Q: The target is an OmpR/PhoB-type domain-containing protein from Candidatus Curtissbacteria: MAGERVSMILLFPEEQRASVVKALNTIDGVRVMEPSPVFNHEYFTFDSRQHTIRANGKSVHLAPVESRLMSLLALNVNEVVTKEDLICFALQTDVICDSDMQTLKTHVYYLRRKLDPIVDGSEAIERIVKVGYKLVDKSLC

The starting nanobody, numbered sequentially, is: EVQLVESGGGLVQTGDSLRLSCAASGSISDIRYMAWFRQAPGKQRELVARVFSDGVTQYADFAKVRFTISRDTAKQTVYLQMSSLRPEDTAVYYCAVRINRTKYWGQGTQVTVSS

Modelled complex:
């Protein structure tokens, strides 16, 4: 159906931001909007600028890979993000090597551990076998 | 303990507007969010809208256009302005407050929308 407005998420290296925005601005009817750096979950707040998870008056810093994992998962809360997209974005690579799946699993493990004092990390970040991972917020279902 | 008192429900006609209010009292420091949920007969309770302590709001898809959540921080009161009501909006509406790991619920207020 023509005429409806839609949205999509673009993933690209930071140094390409100006070029990407310039190219998109040449297309009539396209608006470029930046996502909020702050994501509010049922139990915690993630800040992608500060690389933190905050809950219960406490703050936990995320390593860079963990922060990028959370950023992409939070943009897609309750939706599966493929392991390929997580690898490309969180590990900052255009090419997926054989070892990258294990590296992804390791960083998801560390991220889940940082969530465990707040919420069961495995419930919050659900693995969808052979597909990827999902950040779960049951209140939004 | 936290007490939640909802008000503003009732019987209205299709197309009407209605404003729900919920006042929170008791041990209400460190509120993470205040929210409205609803439950129609035979259905699961579902989020309508919530407002976080930083003022950010989130809405269910069905509520995004017709409903507005707001909060009066001084009164610790959350409101739900419902417009263009339809029979499918008929439900018990519950106020909820999240503090740390605990979610507190009000008793609910009935909203009934007739044809």
């Amino acid at each position: 159906m023509a005429g409806e407005r839609v949205s999509m998420i673009l993933l690209f290296p930071e140094e390409q931001r100006a070029s990407v925005v310039k190219a998109l601005n040449t297309i009539d009817g396209v608006r470029v909007m930046e996502p909020s750096p702050v994501f509010n979950h049922e139990y915690f707040t993630f800040d992608s600028r500060q690389h933190t998870i905050r809950a219960n008056g406490k703050s936990v810093h995320l390593a860079p890979v963990e922060s990028r994992l959370m950023s992409l998962l939070a943009l897609n809360v309750n939706e599966v993000v493929t392991k390929e997209d997580l690898i490309c974005f969180a590990l900052q690579t255009d090419v997926i090597c054989d070892s990258d799946m294990q590296t992804l699993k390791t960083h998801v493990y560390y991220l889940r551990r940082k969530l465990d004092p707040i919420v069961d990390g495995s419930e919050a970040i659900e693995r969808i076998v052979k597909v990827g991972y999902k950040l779960v917020d049951k209140s939004l279902c | 303990e936290v007490q939640l008192v909802e008000s503003g429900g009732g019987l209205v006609q299709t197309g009407d507007s209605l404003r729900l209010s919920c006042a929170a009292s008791g041990s209400i420091s460190d509120i993470r969010y205040m929210a409205w949920f609803r439950q129609a007969p035979g259905k699961q309770r579902e989020l309508v809208a919530r407002v976080f302590s930083d003022g950010v709001t989130q809405y269910a898809d069905f509520a995004k256009v017709r409903f507005t959540i707001s909060r009066d921080t001084a009164k610790q009161t959350v409101y739900l302005q419902m417009s263009s009501l339809r029979p499918e909006d008929t439900a018990v509406y519950y106020c909820a407050v999240r503090i740390n790991r605990t979610k507190y619920w009000g008793q609910g207020t009935q909203v009934t929308v007739s044809s």

A: All structures and outcomes here are computed rather than measured, with each mutation judged by a model's rating of the interface.

Q: In CDR1, the binder's Arg32 hydrogen-bonds to target Thr45 and the backbone of His41, Glu42 and Phe44, and rests against Glu42, Tyr43 and Phe44. What does Arg32→His do?

A: It is predicted to be harmless. Histidine loses the Thr45 bond and Glu42 packing but keeps the backbone bonds, which may suffice here. The parent sequence stays.

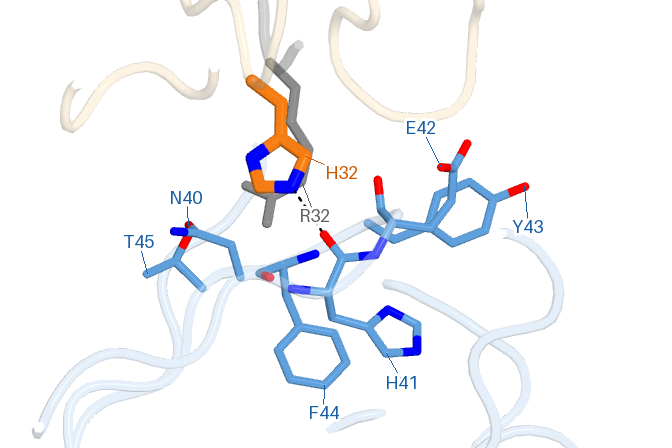
Arg32→His beside target residues Asn40 to Thr45, with the old side chain gray, the new one orange and the target blue. The close-ups each come from a single predicted structure, whose polar contacts are dashed; the discussion ignores those that don't recur across predictions.

Q: What about Arg32→Val at that same site?

A: This is expected to reduce affinity greatly, and no reliable binding geometry emerges. Valine's short, nonpolar side chain presumably fails because it cannot donate hydrogen bonds.

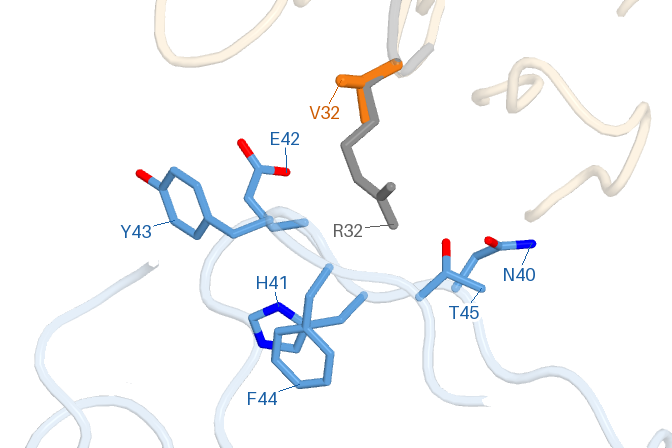
Arg32→Val, overlaid on the parent's pose, near target Asn40 to Thr45.

Q: Tyr33, also in CDR1, touches and hydrogen-bonds to target Glu42. How does Tyr33→Met fare?

A: It is predicted to be tolerated, without displacing the parent. Methionine still lies against Glu42, suggesting that the hydrogen bond is dispensable.

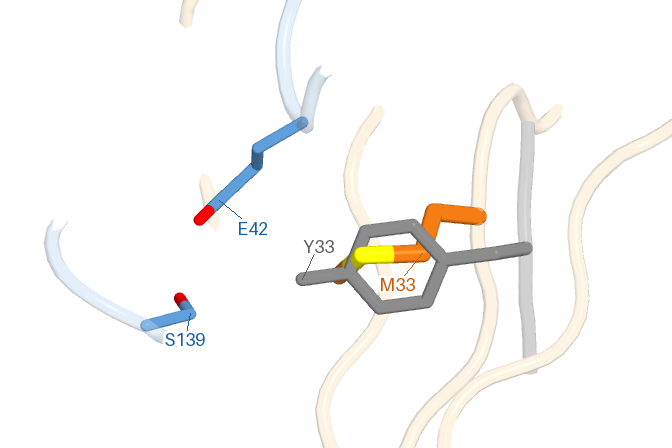
Tyr33→Met with target Glu42 and Ser139.

Q: In CDR2, Phe52 rests on target Asn40 and His41. What follows from Phe52→Asn?

A: The predicted effect is strongly negative, leaving the complex uncertain. A small amide probably cannot replace the ring's broad contact.

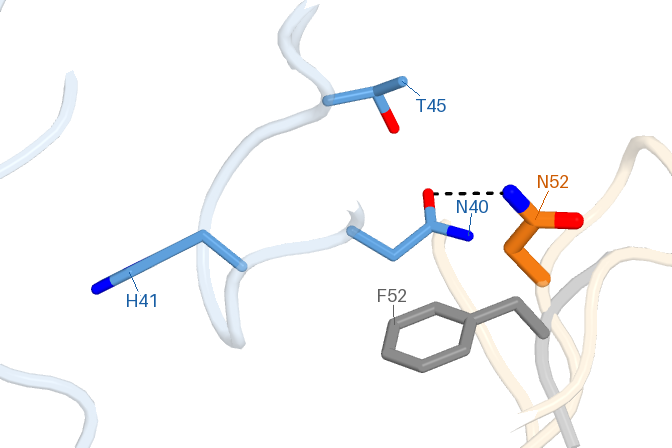
Phe52→Asn near target Asn40, His41 and Thr45.

Q: Arg98 in CDR3 forms a salt bridge with target Glu42 and presses against it and Tyr43. And Arg98→Val?

A: That design is superior by the score and becomes the parent sequence. Valine contacts only Tyr43. Binder Arg50 trades its Glu42 salt bridge for a hydrogen bond to target Ser139, which framework Phe37 now touches, while binder Gln58 releases Asn40. Less crowding of positive charge around Glu42 may explain the gain.

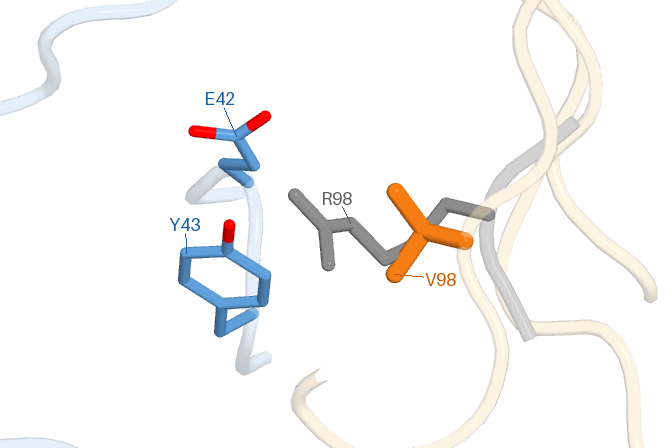
Arg98→Val with target Glu42 and Tyr43.

Q: Arg32 still holds target His41 to Thr45. How does Arg32→His behave alongside Val98?

A: Here it is predicted to be very damaging. Histidine makes the same contacts as before, so these do not explain the difference.

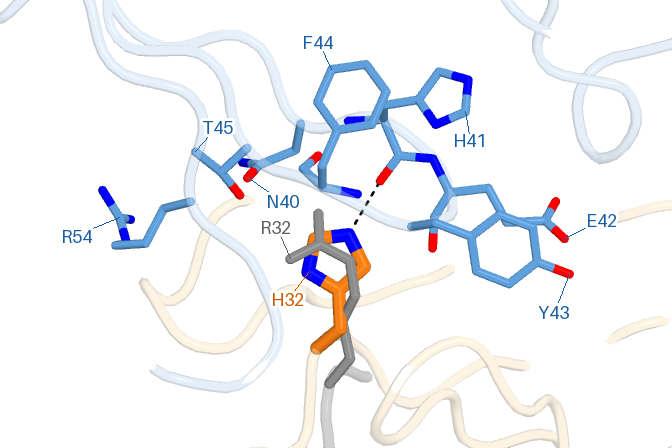
Arg32→His with target Asn40 to Thr45 and Arg54.

Q: Arg50 in CDR2 pairs with target Asp137 and hydrogen-bonds to Ser139. What comes of Arg50→Tyr?

A: Affinity is expected to fall sharply, and the model cannot place the binder with confidence. Losing the positive partner for Asp137 is a likely cause.

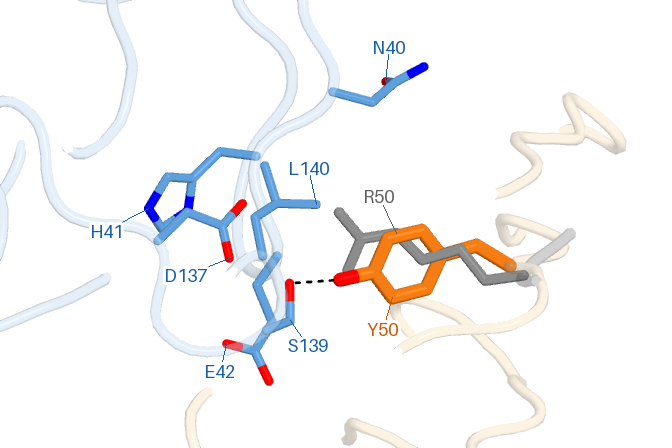
Arg50→Tyr near target Asn40 to Glu42, Asp137, Ser139 and Leu140.

Q: Consider Arg32→His with Arg101→Gly and Lys103→Arg in CDR3. Arg32 grips target His41 to Thr45, Arg101 touches Ile118 and bonds to its backbone and Pro117's, and Lys103 pairs with Glu42.

A: The combination is far inferior by the score. Arg103 keeps the salt bridge, but Gly101 only grazes Tyr43 and Asn56, and His32 also loses the Glu42 backbone bond. Arg32→His alone is predicted to be very harmful in this parent, so the others' effects are unclear.

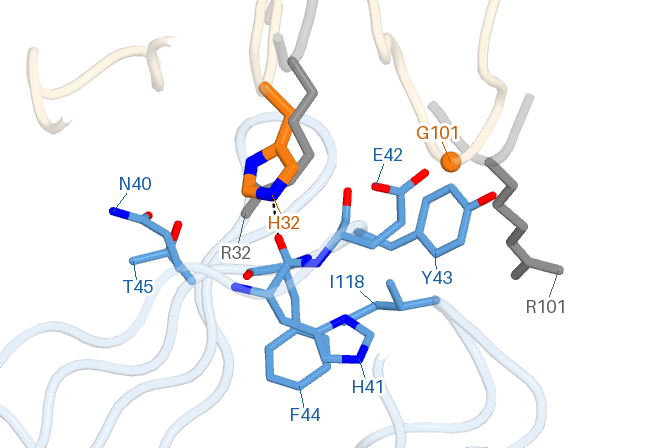
Arg32→His and Arg101→Gly with target Asn40 to Thr45 and Ile118.

Q: What about Tyr33→Met, Asn100→Glu and Arg101→Asn together? Tyr33 bonds to target Glu42, Asn100 in CDR3 touches and bonds to Asn56, and Arg101 holds Pro117 and Ile118.

A: They are expected to enhance affinity, and all are carried into the new parent sequence. Met33 lies against Glu42, and Glu100 scarcely reaches Asn56. Asn101 bonds to Asn56 and the Pro117 backbone while touching Ile118. That bridging may help, though no single mutation can be credited.

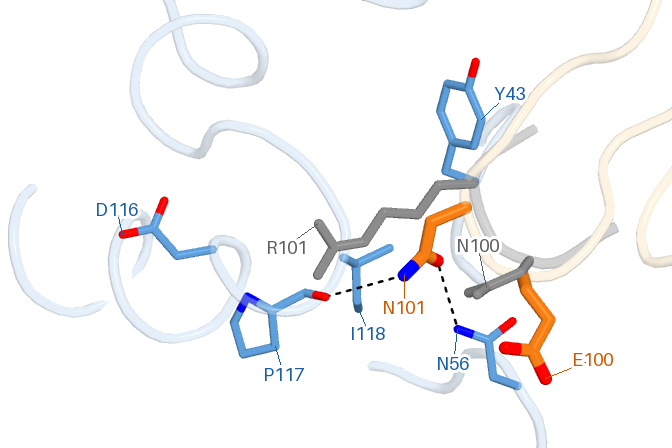
Arg101→Asn and Asn100→Glu with target Tyr43, Asn56 and Asp116 to Ile118.

Q: In CDR2, Phe52 covers target Asn40 and His41, Asp54 hydrogen-bonds to Asn40, and Val56 brushes it. How do Phe52→Trp, Asp54→His and Val56→Ile fare?

A: They are predicted to be very harmful, with no dependable arrangement of the chains. The larger side chains may crowd Asn40, but their effects cannot be separated.

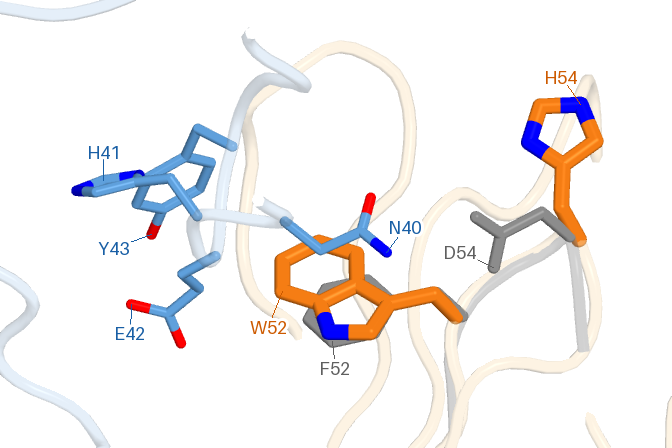
Phe52→Trp and Asp54→His, overlaid on the parent's pose, near target Asn40 to Tyr43.

Q: Take Met33→Leu, Asn101→Met and Thr102→Ala. Met33 touches target Glu42, Asn101 links Asn56, Pro117 and Ile118, and neighboring Thr102 skims Tyr43.

A: The predicted effect is negative. Leu33 still touches Glu42 and Met101 touches Ile118, but Ala102 has no lasting contact. The lost hydrogen bonds at 101 plausibly contribute.

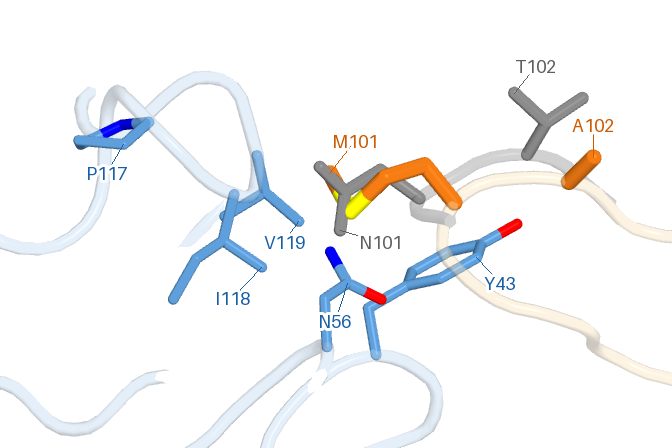
Asn101→Met and Thr102→Ala with target Tyr43, Asn56 and Pro117 to Val119.

Q: What happens with Arg32→Leu, where arginine bonds along target His41 to Thr45?

A: The design is far inferior by the score, and its placement is unreliable. Leucine is longer than valine but equally nonpolar, again suggesting a need for hydrogen-bond donors.

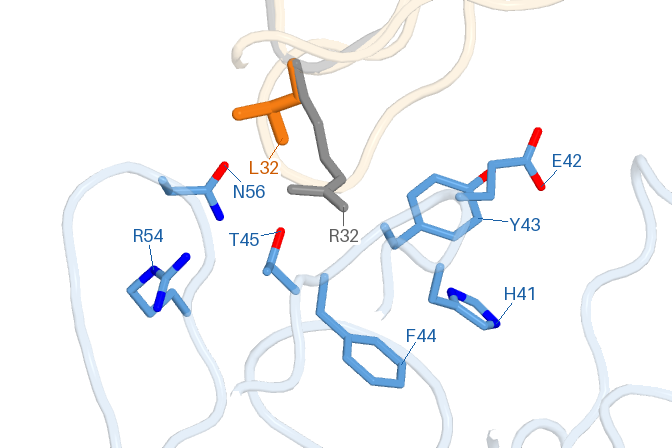
Arg32→Leu, overlaid on the parent's pose, near target His41 to Thr45, Arg54 and Asn56.

Q: And Met33→Tyr, Arg50→Trp and Lys103→Val? Met33 touches target Glu42, Arg50 engages Asp137, Ser139 and Leu140, and Lys103 pairs with Glu42.

A: A large loss of affinity is expected, with no trustworthy complex. Tyr33 is accommodated in earlier parents, so suspicion falls on removing the positive partners of Asp137 and Glu42.

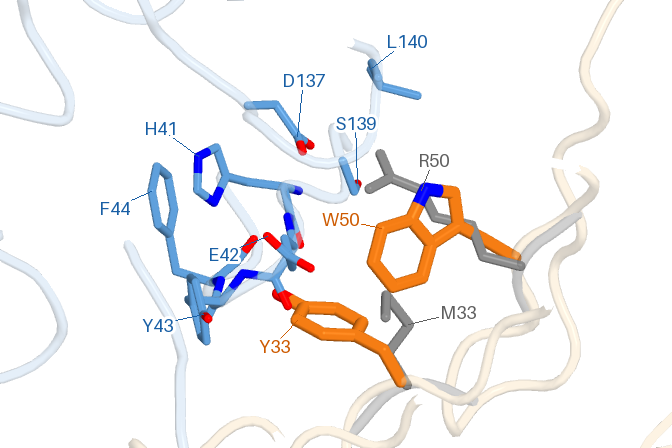
Arg50→Trp and Met33→Tyr, overlaid on the parent's pose, near target His41 to Phe44, Asp137, Ser139 and Leu140.

Q: How about Phe52→Gln, Asp54→Ser and Glu100→His? Phe52 lies on target Asn40 and His41, Asp54 bonds to Asn40, and Glu100 grazes Asn56.

A: The set is predicted to be highly damaging, and the binder's position is unresolved. Losing Phe52 could be enough, as with Phe52→Asn, although the other mutations may contribute.

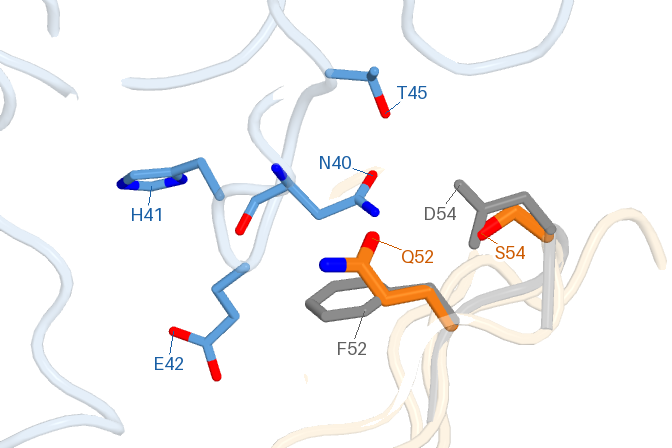
Phe52→Gln and Asp54→Ser, overlaid on the parent's pose, near target Asn40 to Glu42 and Thr45.

Q: With Met33, Val98, Glu100 and Asn101 present, Arg32 retains its contacts with target His41 to Thr45. What does Arg32→His do now?

A: The predicted effect is neutral, and the parent keeps arginine. Histidine again preserves the backbone bonds, and the backbone of binder Glu100 gains a bond to target Asn56. Tolerance seems to depend on the surrounding sequence, for reasons the contacts leave unclear.

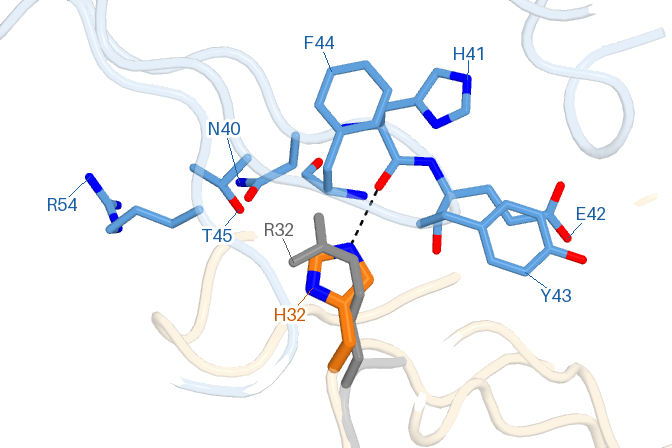
Arg32→His near target Asn40 to Thr45 and Arg54.

Q: What of Phe52→His, Asn101→Ile and Thr102→Leu? Phe52 contacts target Asn40 and His41, Asn101 bridges Asn56, Pro117 and Ile118, and Thr102 brushes Tyr43.

A: The predicted effect is severely negative, with no convincing binding mode. A smaller, more polar ring at 52 and the loss of side-chain hydrogen bonding at 101 could both matter.

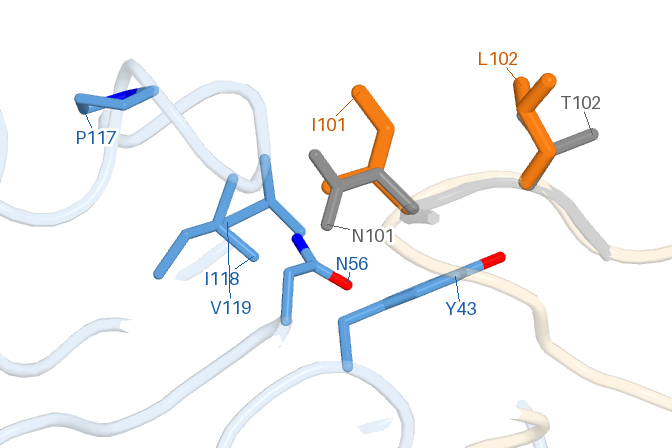
Asn101→Ile and Thr102→Leu, overlaid on the parent's pose, near target Tyr43, Asn56 and Pro117 to Val119.

Q: Which design comes out best overall?

A: The one carrying Tyr33→Met, Arg98→Val, Asn100→Glu and Arg101→Asn is far superior to the start by the score, and its interface is confidently modelled.

Its sequence is: EVQLVESGGGLVQTGDSLRLSCAASGSISDIRMMAWFRQAPGKQRELVARVFSDGVTQYADFAKVRFTISRDTAKQTVYLQMSSLRPEDTAVYYCAVVIENTKYWGQGTQVTVSS

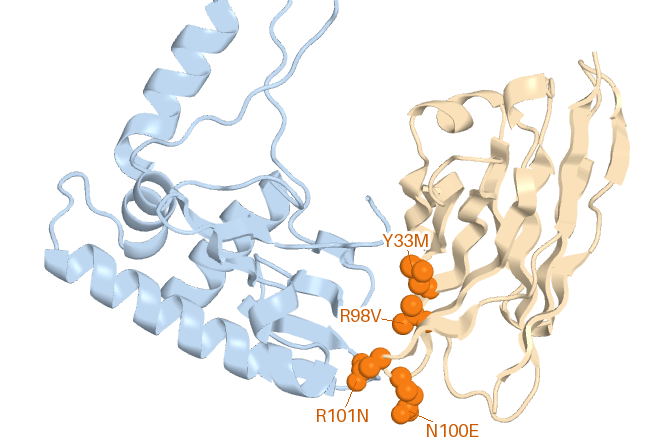
The whole final complex, with the target pale blue, the binder pale orange and side chains that differ from the start as orange spheres.

Q: What does this target want from a binder?

A: The predictions favor hydrogen-bond donors at binder position 32, facing the backbone of target His41, Glu42 and Phe44. Arginine is the dependable choice, while histidine serves only in some sequences. They also favor Arg50 beside target Asp137 and Ser139, Phe52 over Asn40 and His41, and compact Val98 against Tyr43, even at the cost of a salt bridge. Position 33 accepts methionine or tyrosine.

With less certainty, because these positions change only in groups, they favor Asp54 bonding to target Asn40, Asn101 bridging Asn56 and Pro117, and a positive charge at 103 for Glu42. The changes to avoid are aliphatic residues at 32, aromatics at 50, replacements for Phe52 and, more tentatively, nonpolar residues at 101.